# Tuning a nanobody against Spore-associated protein A

The target was Spore-associated protein A from Streptosporangiaceae.

Target sequence: MHTRKLATLLTGAAVAASATMVMGAAPAGAAGPCGSSYNRVGVYAINHKVDGSRTGTLEVYYSSSTGKNCALTYGYGKYANTKSWKGVAISRGDGSGNDSDAGEFTHYAGPVYVSAPNQCIDVQGTVPDWNTRKLNNVHCG

Starting nanobody, numbered sequentially: QVQLQESGGGLVQAGGSLRLSCAASGNTDEVDVMGWYRQAPGKEREFVAAIAGGHIKKYADSVKGRFTISRDNAKNTVYLQMNSLKPEDTAVYYCASIDGDYWGQGTQVTVSS

A model of the two together, with the target as the first chain:
């Protein structure tokens, strides 16, 4: 079980204020599925494609020590602790280098990783099934 | 509006292979999740496979390990590689958006024993 309480997002050196603050002084916490050197740089809602209700969260992490981006798809609400089909994918913005994970998971899909020095990534999460959030050419650097 | 056109169906012996193609035209930015359904005579249409973006894939249990879905986003084309075909795979195969707004006309696949 790999869940993170929302309150953890609000502690420390202002992760709640900006995703870019992760590079500064994010407080120490329990290692997440991406690994202890990874700091969260993005948090994106995934919503039901018909009614718009929140179904999940696509999270993006970066580690300066590995030089990699990492992504996870968590369920939200009734999907947070319920086995349901979840997916996550990450690639470089030029379409090269991809990693993906999908299946019947209780808590999250991933981790998935890509090295994208000096370039952007594409990232996508889905839960449940085809309720998806896709971001192109994000987290450049 | 999006138009979907399947191709690649036909007659094949059991154990054989076919590759279906689905070319999308029109406002293709409106569809991210594309897939394949099939309908055998006297049966309801059933899910076969789908792909979100270029990498997140799902398959019906009856086709896992035999069928592979893929996508060439530059050509707006989705493919279904069907290997180790069985007579039970005989059906009209439809390309569709997964939300159901757009459907192709269907292509017949017939697998002889």
């Amino acid at each position: 079980m790999h869940t993170r309480k929302l309150a953890t997002l609000l502690t420390g050196a202002a992760v709640a204020a900006s995703a870019t603050m992760v590079m500064g002084a994010a407080p120490a916490g329990a290692a997440g599925p991406c690994g202890s050197s990874y700091n969260r740089v993005g948090v994106y809602a995934i919503n039901h494609k018909v009614d718009g209700s929140r179904t999940g969260t696509l999270e993006v992490y970066y580690s300066s020590s590995t030089g990699k981006n990492c992504a996870l798809t968590y369920g939200y609400g009734k999907y947070a602790n319920t086995k349901s089909w979840k997916g996550v994918a990450i690639s470089r913005g030029d379409g090269s280098g991809n990693d993906s994970d999908a299946g019947e998971f209780t808590h999250y899909a991933g981790p998935v990783y890509v090295s994208a020095p000096n370039q952007c990534i594409d990232v996508q999460g889905t839960v449940p099934d085809w309720n998806t959030r896709k971001l192109n050419n994000v987290h450049c650097g | 509006q999006v138009q979907l056109q399947e191709s690649g169906g036909g007659l094949v012996q059991a154990g054989g292979s076919l590759r279906l193609s689905c070319a999308a035209s029109g406002n293709t930015d409106e569809v991210d999740v594309m897939g394949w359904y099939r309908q055998a005579p006297g049966k309801e249409r059933e899910f076969v496979a789908a792909i979100a973006g270029g990498h997140i894939k799902k398959y019906a249990d009856s086709v896992k390990g035999r069928f592979t879905i893929s996508r060439d986003n530059a050509k707006n084309t989705v493919y279904l590689q069907m290997n180790s075909l069985k007579p039970e795979d005989t059906a009209v195969y439809y390309c569709a958006s997964i939300d159901g707004d757009y459907w192709g006309q269907g292509t017949q696949v017939t697998v002889s024993s």

All structures and binding effects here were computed rather than measured, so they may be mistaken.

## 1. D32E

Relative to the starting design, the first template, D32E was predicted to bind about the same. Asp32 in CDR1 had a hydrogen bond to target Gln124 and a salt bridge with target Lys134. The longer glutamate kept the hydrogen bond but lost the bridge, while the binder's Gly53 backbone gained a hydrogen bond to Gln124. Retaining the negative charge may have softened the loss. The template kept Asp32.

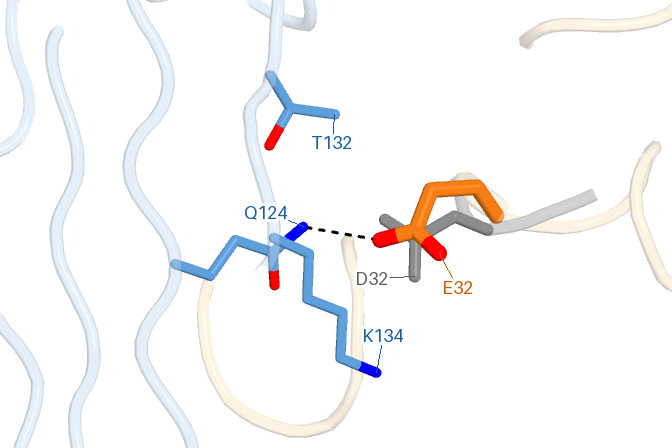
D32E, with the old side chain gray, the new one orange, and target Gln124, Thr132 and Lys134 blue. Only one of the repeated predictions is pictured each time, with dashes for its possible hydrogen bonds; a bond that most other predictions lack is treated as absent in the text.

## 2. D32N

The binder was altered by D32N, and its predicted grip loosened. The contacts matched those of the glutamate variant: residue 32 and the Gly53 backbone bonded to target Gln124, with no bridge to Lys134. Since asparagine is neutral, this suggested that a negative charge helped even without a close ion pair.

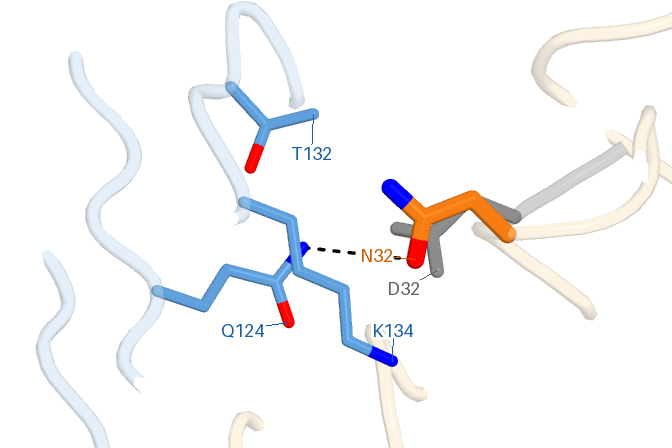
D32N beside target Gln124, Thr132 and Lys134.

## 3. A50I

For A50I, the computed consequence was a loss in binding. Ala50 in CDR2 had rested against target Trp130, whereas isoleucine found no lasting contact, although binder Gly53 again bonded to target Gln124. The branched side chain was probably too bulky to fit where the methyl group had.

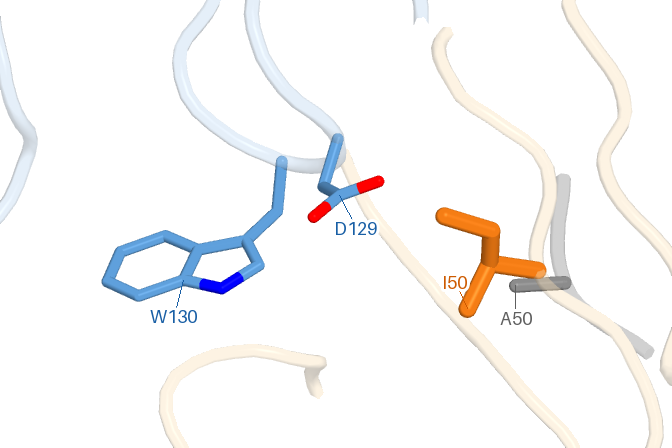
A50I with target Asp129 and Trp130.

## 4. D32S

The D32S variant's modelled affinity came out far below the template's. No reliable bound arrangement emerged, so there were no new contacts to inspect. Serine, short and uncharged, presumably could not replace aspartate's links to target Gln124 and Lys134.

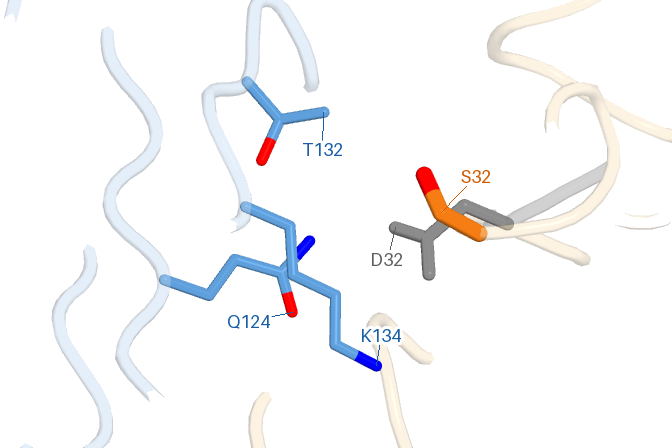
D32S near target Gln124, Thr132 and Lys134.

## 5. V33L

As a result of V33L, predicted affinity fell. Both valine and leucine leaned on target Trp130 from CDR1, so the contacts did not explain the drop.

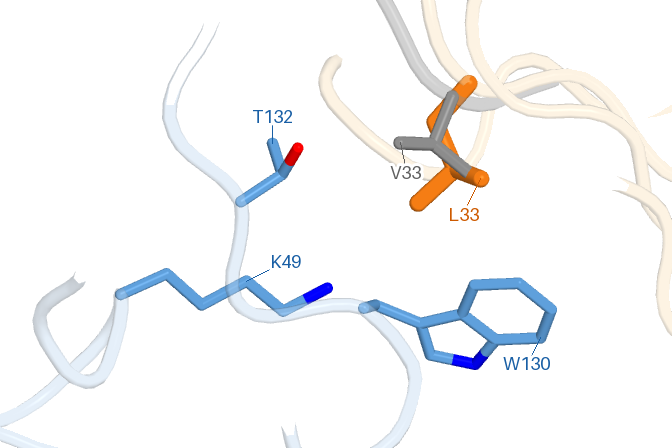
V33L with target Lys49, Trp130 and Thr132.

## 6. K58L

Relative to the template, K58L was predicted to bind far worse. Lys58 in CDR2 had lain against target Trp85 and Trp130 while forming a salt bridge with Asp129. The leucine variant could not be placed on the target with confidence. Hydrophobic bulk apparently did not make up for a long chain with a positive tip.

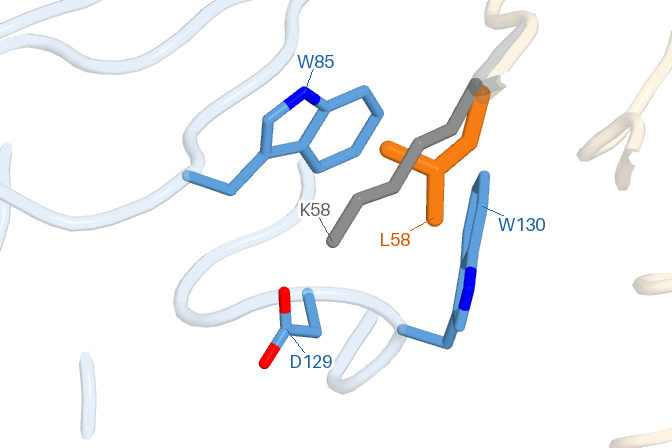
K58L laid onto the template's pose, with target Trp85, Asp129 and Trp130.

## 7. K58I

The binder received K58I, and its expected grip weakened greatly. Its position on the target was again uncertain. Isoleucine likewise cannot pair with target Asp129, which supported the inference that charge and reach mattered here.

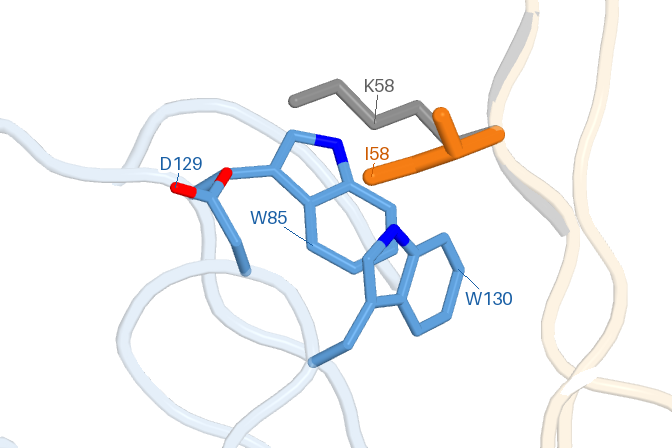
K58I overlaid on the template's pose, beside target Trp85, Asp129 and Trp130.

## 8. I56V

The consequence of I56V was a large loss in predicted binding. Ile56 in CDR2 had covered a patch of target strands formed by Trp85, Gly87, Val88, Ala89, Gln124 and Thr126. Valine is only one carbon smaller, yet it gave no convincing complex. That carbon may have been needed to fill the space above the small Gly87 and Ala89.

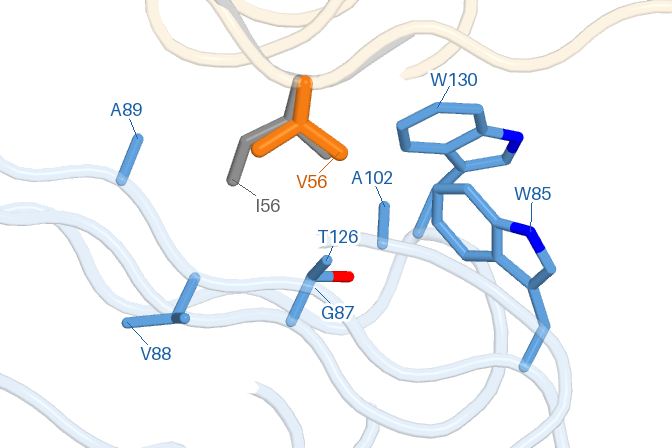
I56V laid onto the template's pose, with target Trp85, Gly87, Val88, Ala89 and Thr126.

## 9. K58R

The K58R variant's computed affinity was higher than the template's. Arginine preserved lysine's contacts with target Trp85, Trp130 and Asp129 and added a salt bridge to Glu104. Its longer reach and broad guanidinium group probably let it serve both carboxylates while staying against the rings. This variant became the template.

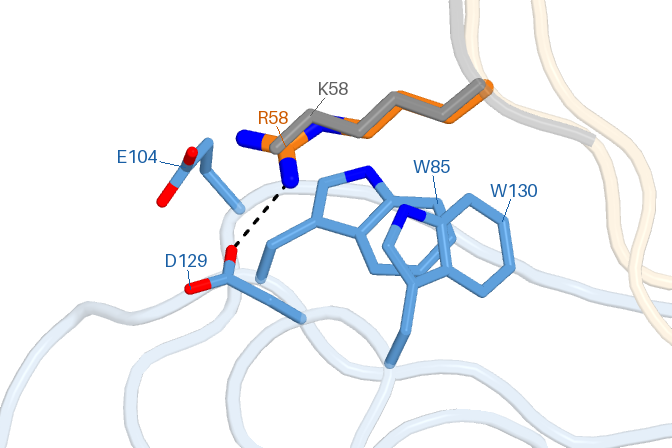
K58R among target Trp85, Glu104, Asp129 and Trp130.

## 10. H55Y

As a result of H55Y, predicted affinity rose. In the template, His55 of CDR2 touched target Asn98 and made a backbone hydrogen bond to Ser100. Tyrosine retained both and also reached target Ser91, so the larger ring plausibly helped by covering more surface. H55Y was carried forward alongside K58R.

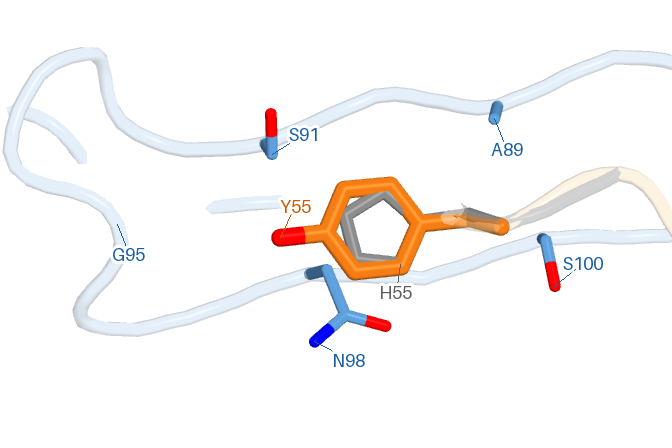
H55Y with target Ser91, Asn98 and Ser100.

## 11. A52I

Relative to the template, A52I was expected to bind better. Ala52 in CDR2 had touched only target Trp130, while isoleucine also met Trp85, Thr126 and Thr132. The nanobody shifted: its framework Phe47 settled against Trp130, its Ile98 backbone gained a hydrogen bond to target Lys49, and the template's bond from Gly53 to target Gln124 disappeared. Filling spare room with a hydrophobic side chain was the likely benefit, though the shift may have contributed. A52I joined the template.

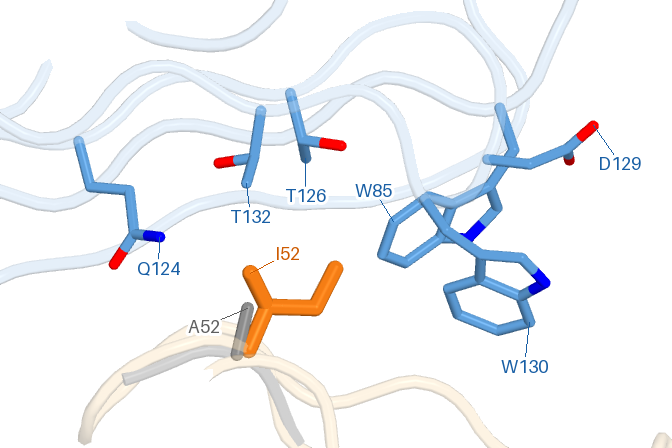
A52I, with the old binder laid onto the new pose, near target Trp85, Thr126, Trp130 and Thr132.

## 12. I98Y

The binder was altered by I98Y, and its modelled grip slackened. Like Ile98 in CDR3, tyrosine lay against target Trp130 and bonded through its backbone to Lys49. It even added a hydrogen bond to Trp130, so the contacts offered no explanation for the loss.

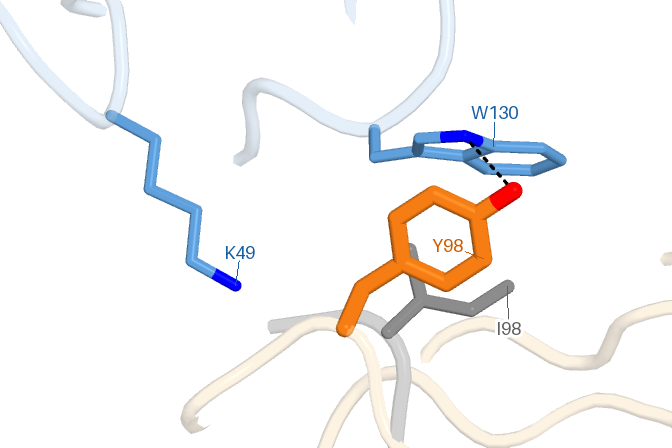
I98Y beside target Lys49 and Trp130.

## 13. V33I

V33I made little difference to predicted binding. Isoleucine kept valine's contact with target Trp130, although binder Arg58 lost its bridge to target Glu104. Valine and isoleucine both branch at the beta carbon, which may be why they fared better than leucine. Val33 stayed.

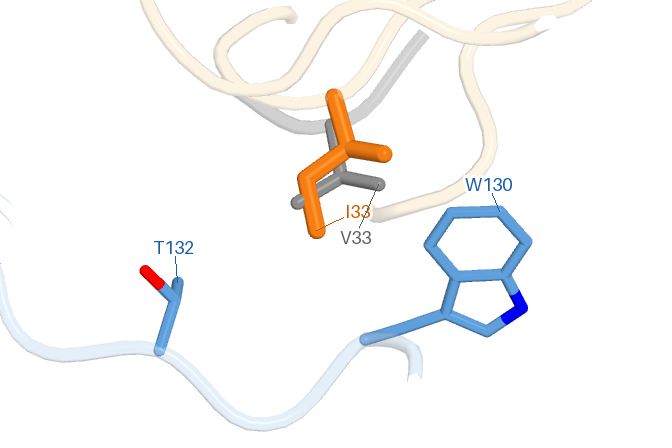
V33I next to target Trp130 and Thr132.

## 14. G100H

The G100H variant's computed affinity was about level with the template's. Neither residue at this CDR3 position engaged the target consistently. Nearby, binder Asp99 came against target Lys49 as the Ile98 backbone lost its bond to that lysine, perhaps an even trade. The substitution was not kept.

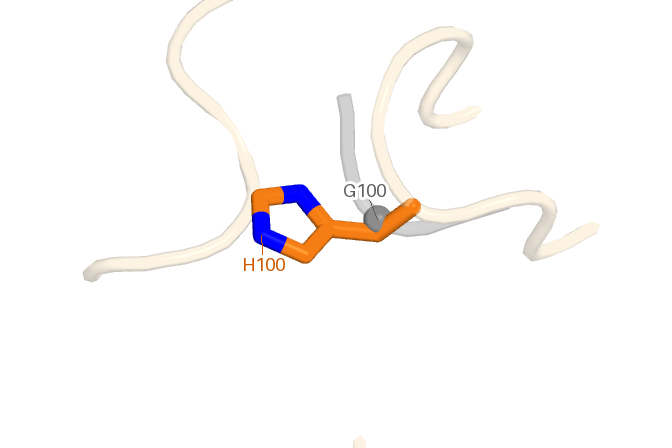
G100H, with no target residue near enough to draw.

## 15. I56Y

As a result of I56Y, predicted affinity dropped sharply. In this template, Ile56 sat against target Trp85, Gly87, Val88, Ala89 and Gln124, while the tyrosine variant had no dependable binding mode. Together with the valine result, this suggested a close fit that tolerated neither trimming nor a bulky ring.

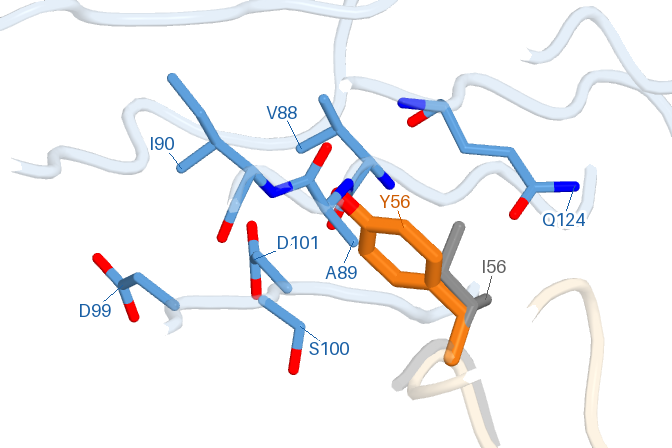
I56Y laid onto the template's pose, near target Val88, Ala89, Ser100 and Gln124.

## 16. D32T

Relative to the template, D32T was predicted to bind much worse. Threonine gave up aspartate's links to target Gln124 and Lys134 and only grazed Thr132. New hydrogen bonds from the binder's Gly53 backbone to Gln124, and from its Tyr55 to the backbone of target Gly95, did not compensate. Like serine, threonine probably lacked the charge and reach for this site.

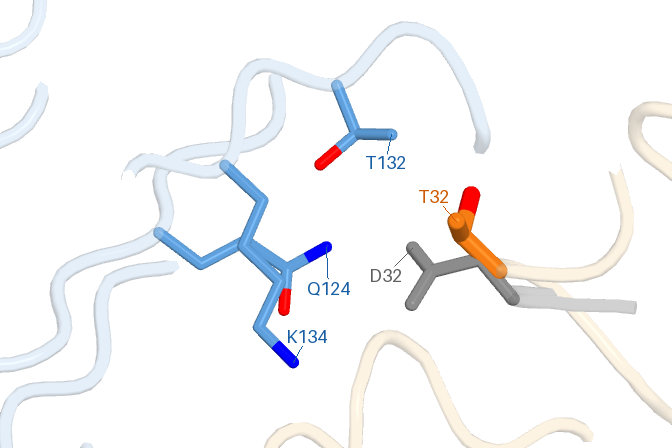
D32T with target Gln124, Thr132 and Lys134.

## The final design and what the target wants

The best design combined A52I, H55Y and K58R, all in CDR2. It was predicted to bind far better than the start, and its interface was modelled with confidence.

Final sequence: QVQLQESGGGLVQAGGSLRLSCAASGNTDEVDVMGWYRQAPGKEREFVAAIIGGYIKRYADSVKGRFTISRDNAKNTVYLQMNSLKPEDTAVYYCASIDGDYWGQGTQVTVSS

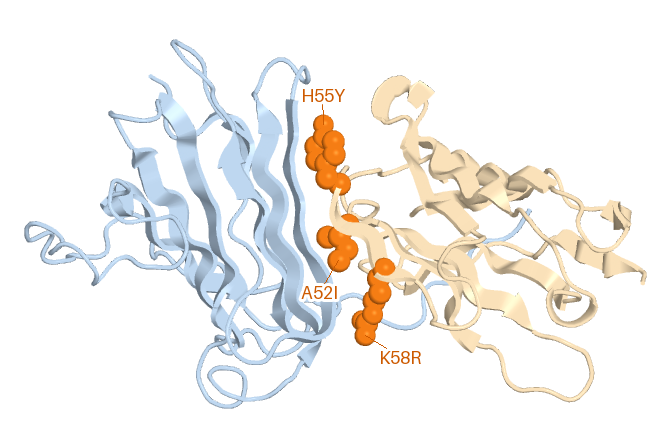
The whole final complex, with the target pale blue, the binder pale orange, and the A52I, H55Y and K58R side chains as orange spheres.

The predictions favored a closely fitted hydrophobic surface around target Trp130, supplied by binder Val33, Phe47, Ala50, Ile52 and Ile98, with Ile56 covering Trp85 and the neighboring strands. Size had to suit each spot. Binder position 52 benefited from isoleucine and 55 from tyrosine, while 50 did better small and 33 beta-branched.

Around that core, they favored complementary charges: arginine at binder position 58, facing target Glu104 and Asp129, and an acidic residue at 32, near target Gln124 and Lys134.

They argued most strongly against serine or threonine at 32, leucine or isoleucine at 58, and valine or tyrosine at 56. Asparagine at 32, leucine at 33, isoleucine at 50 and tyrosine at 98 carried smaller but clear predicted costs.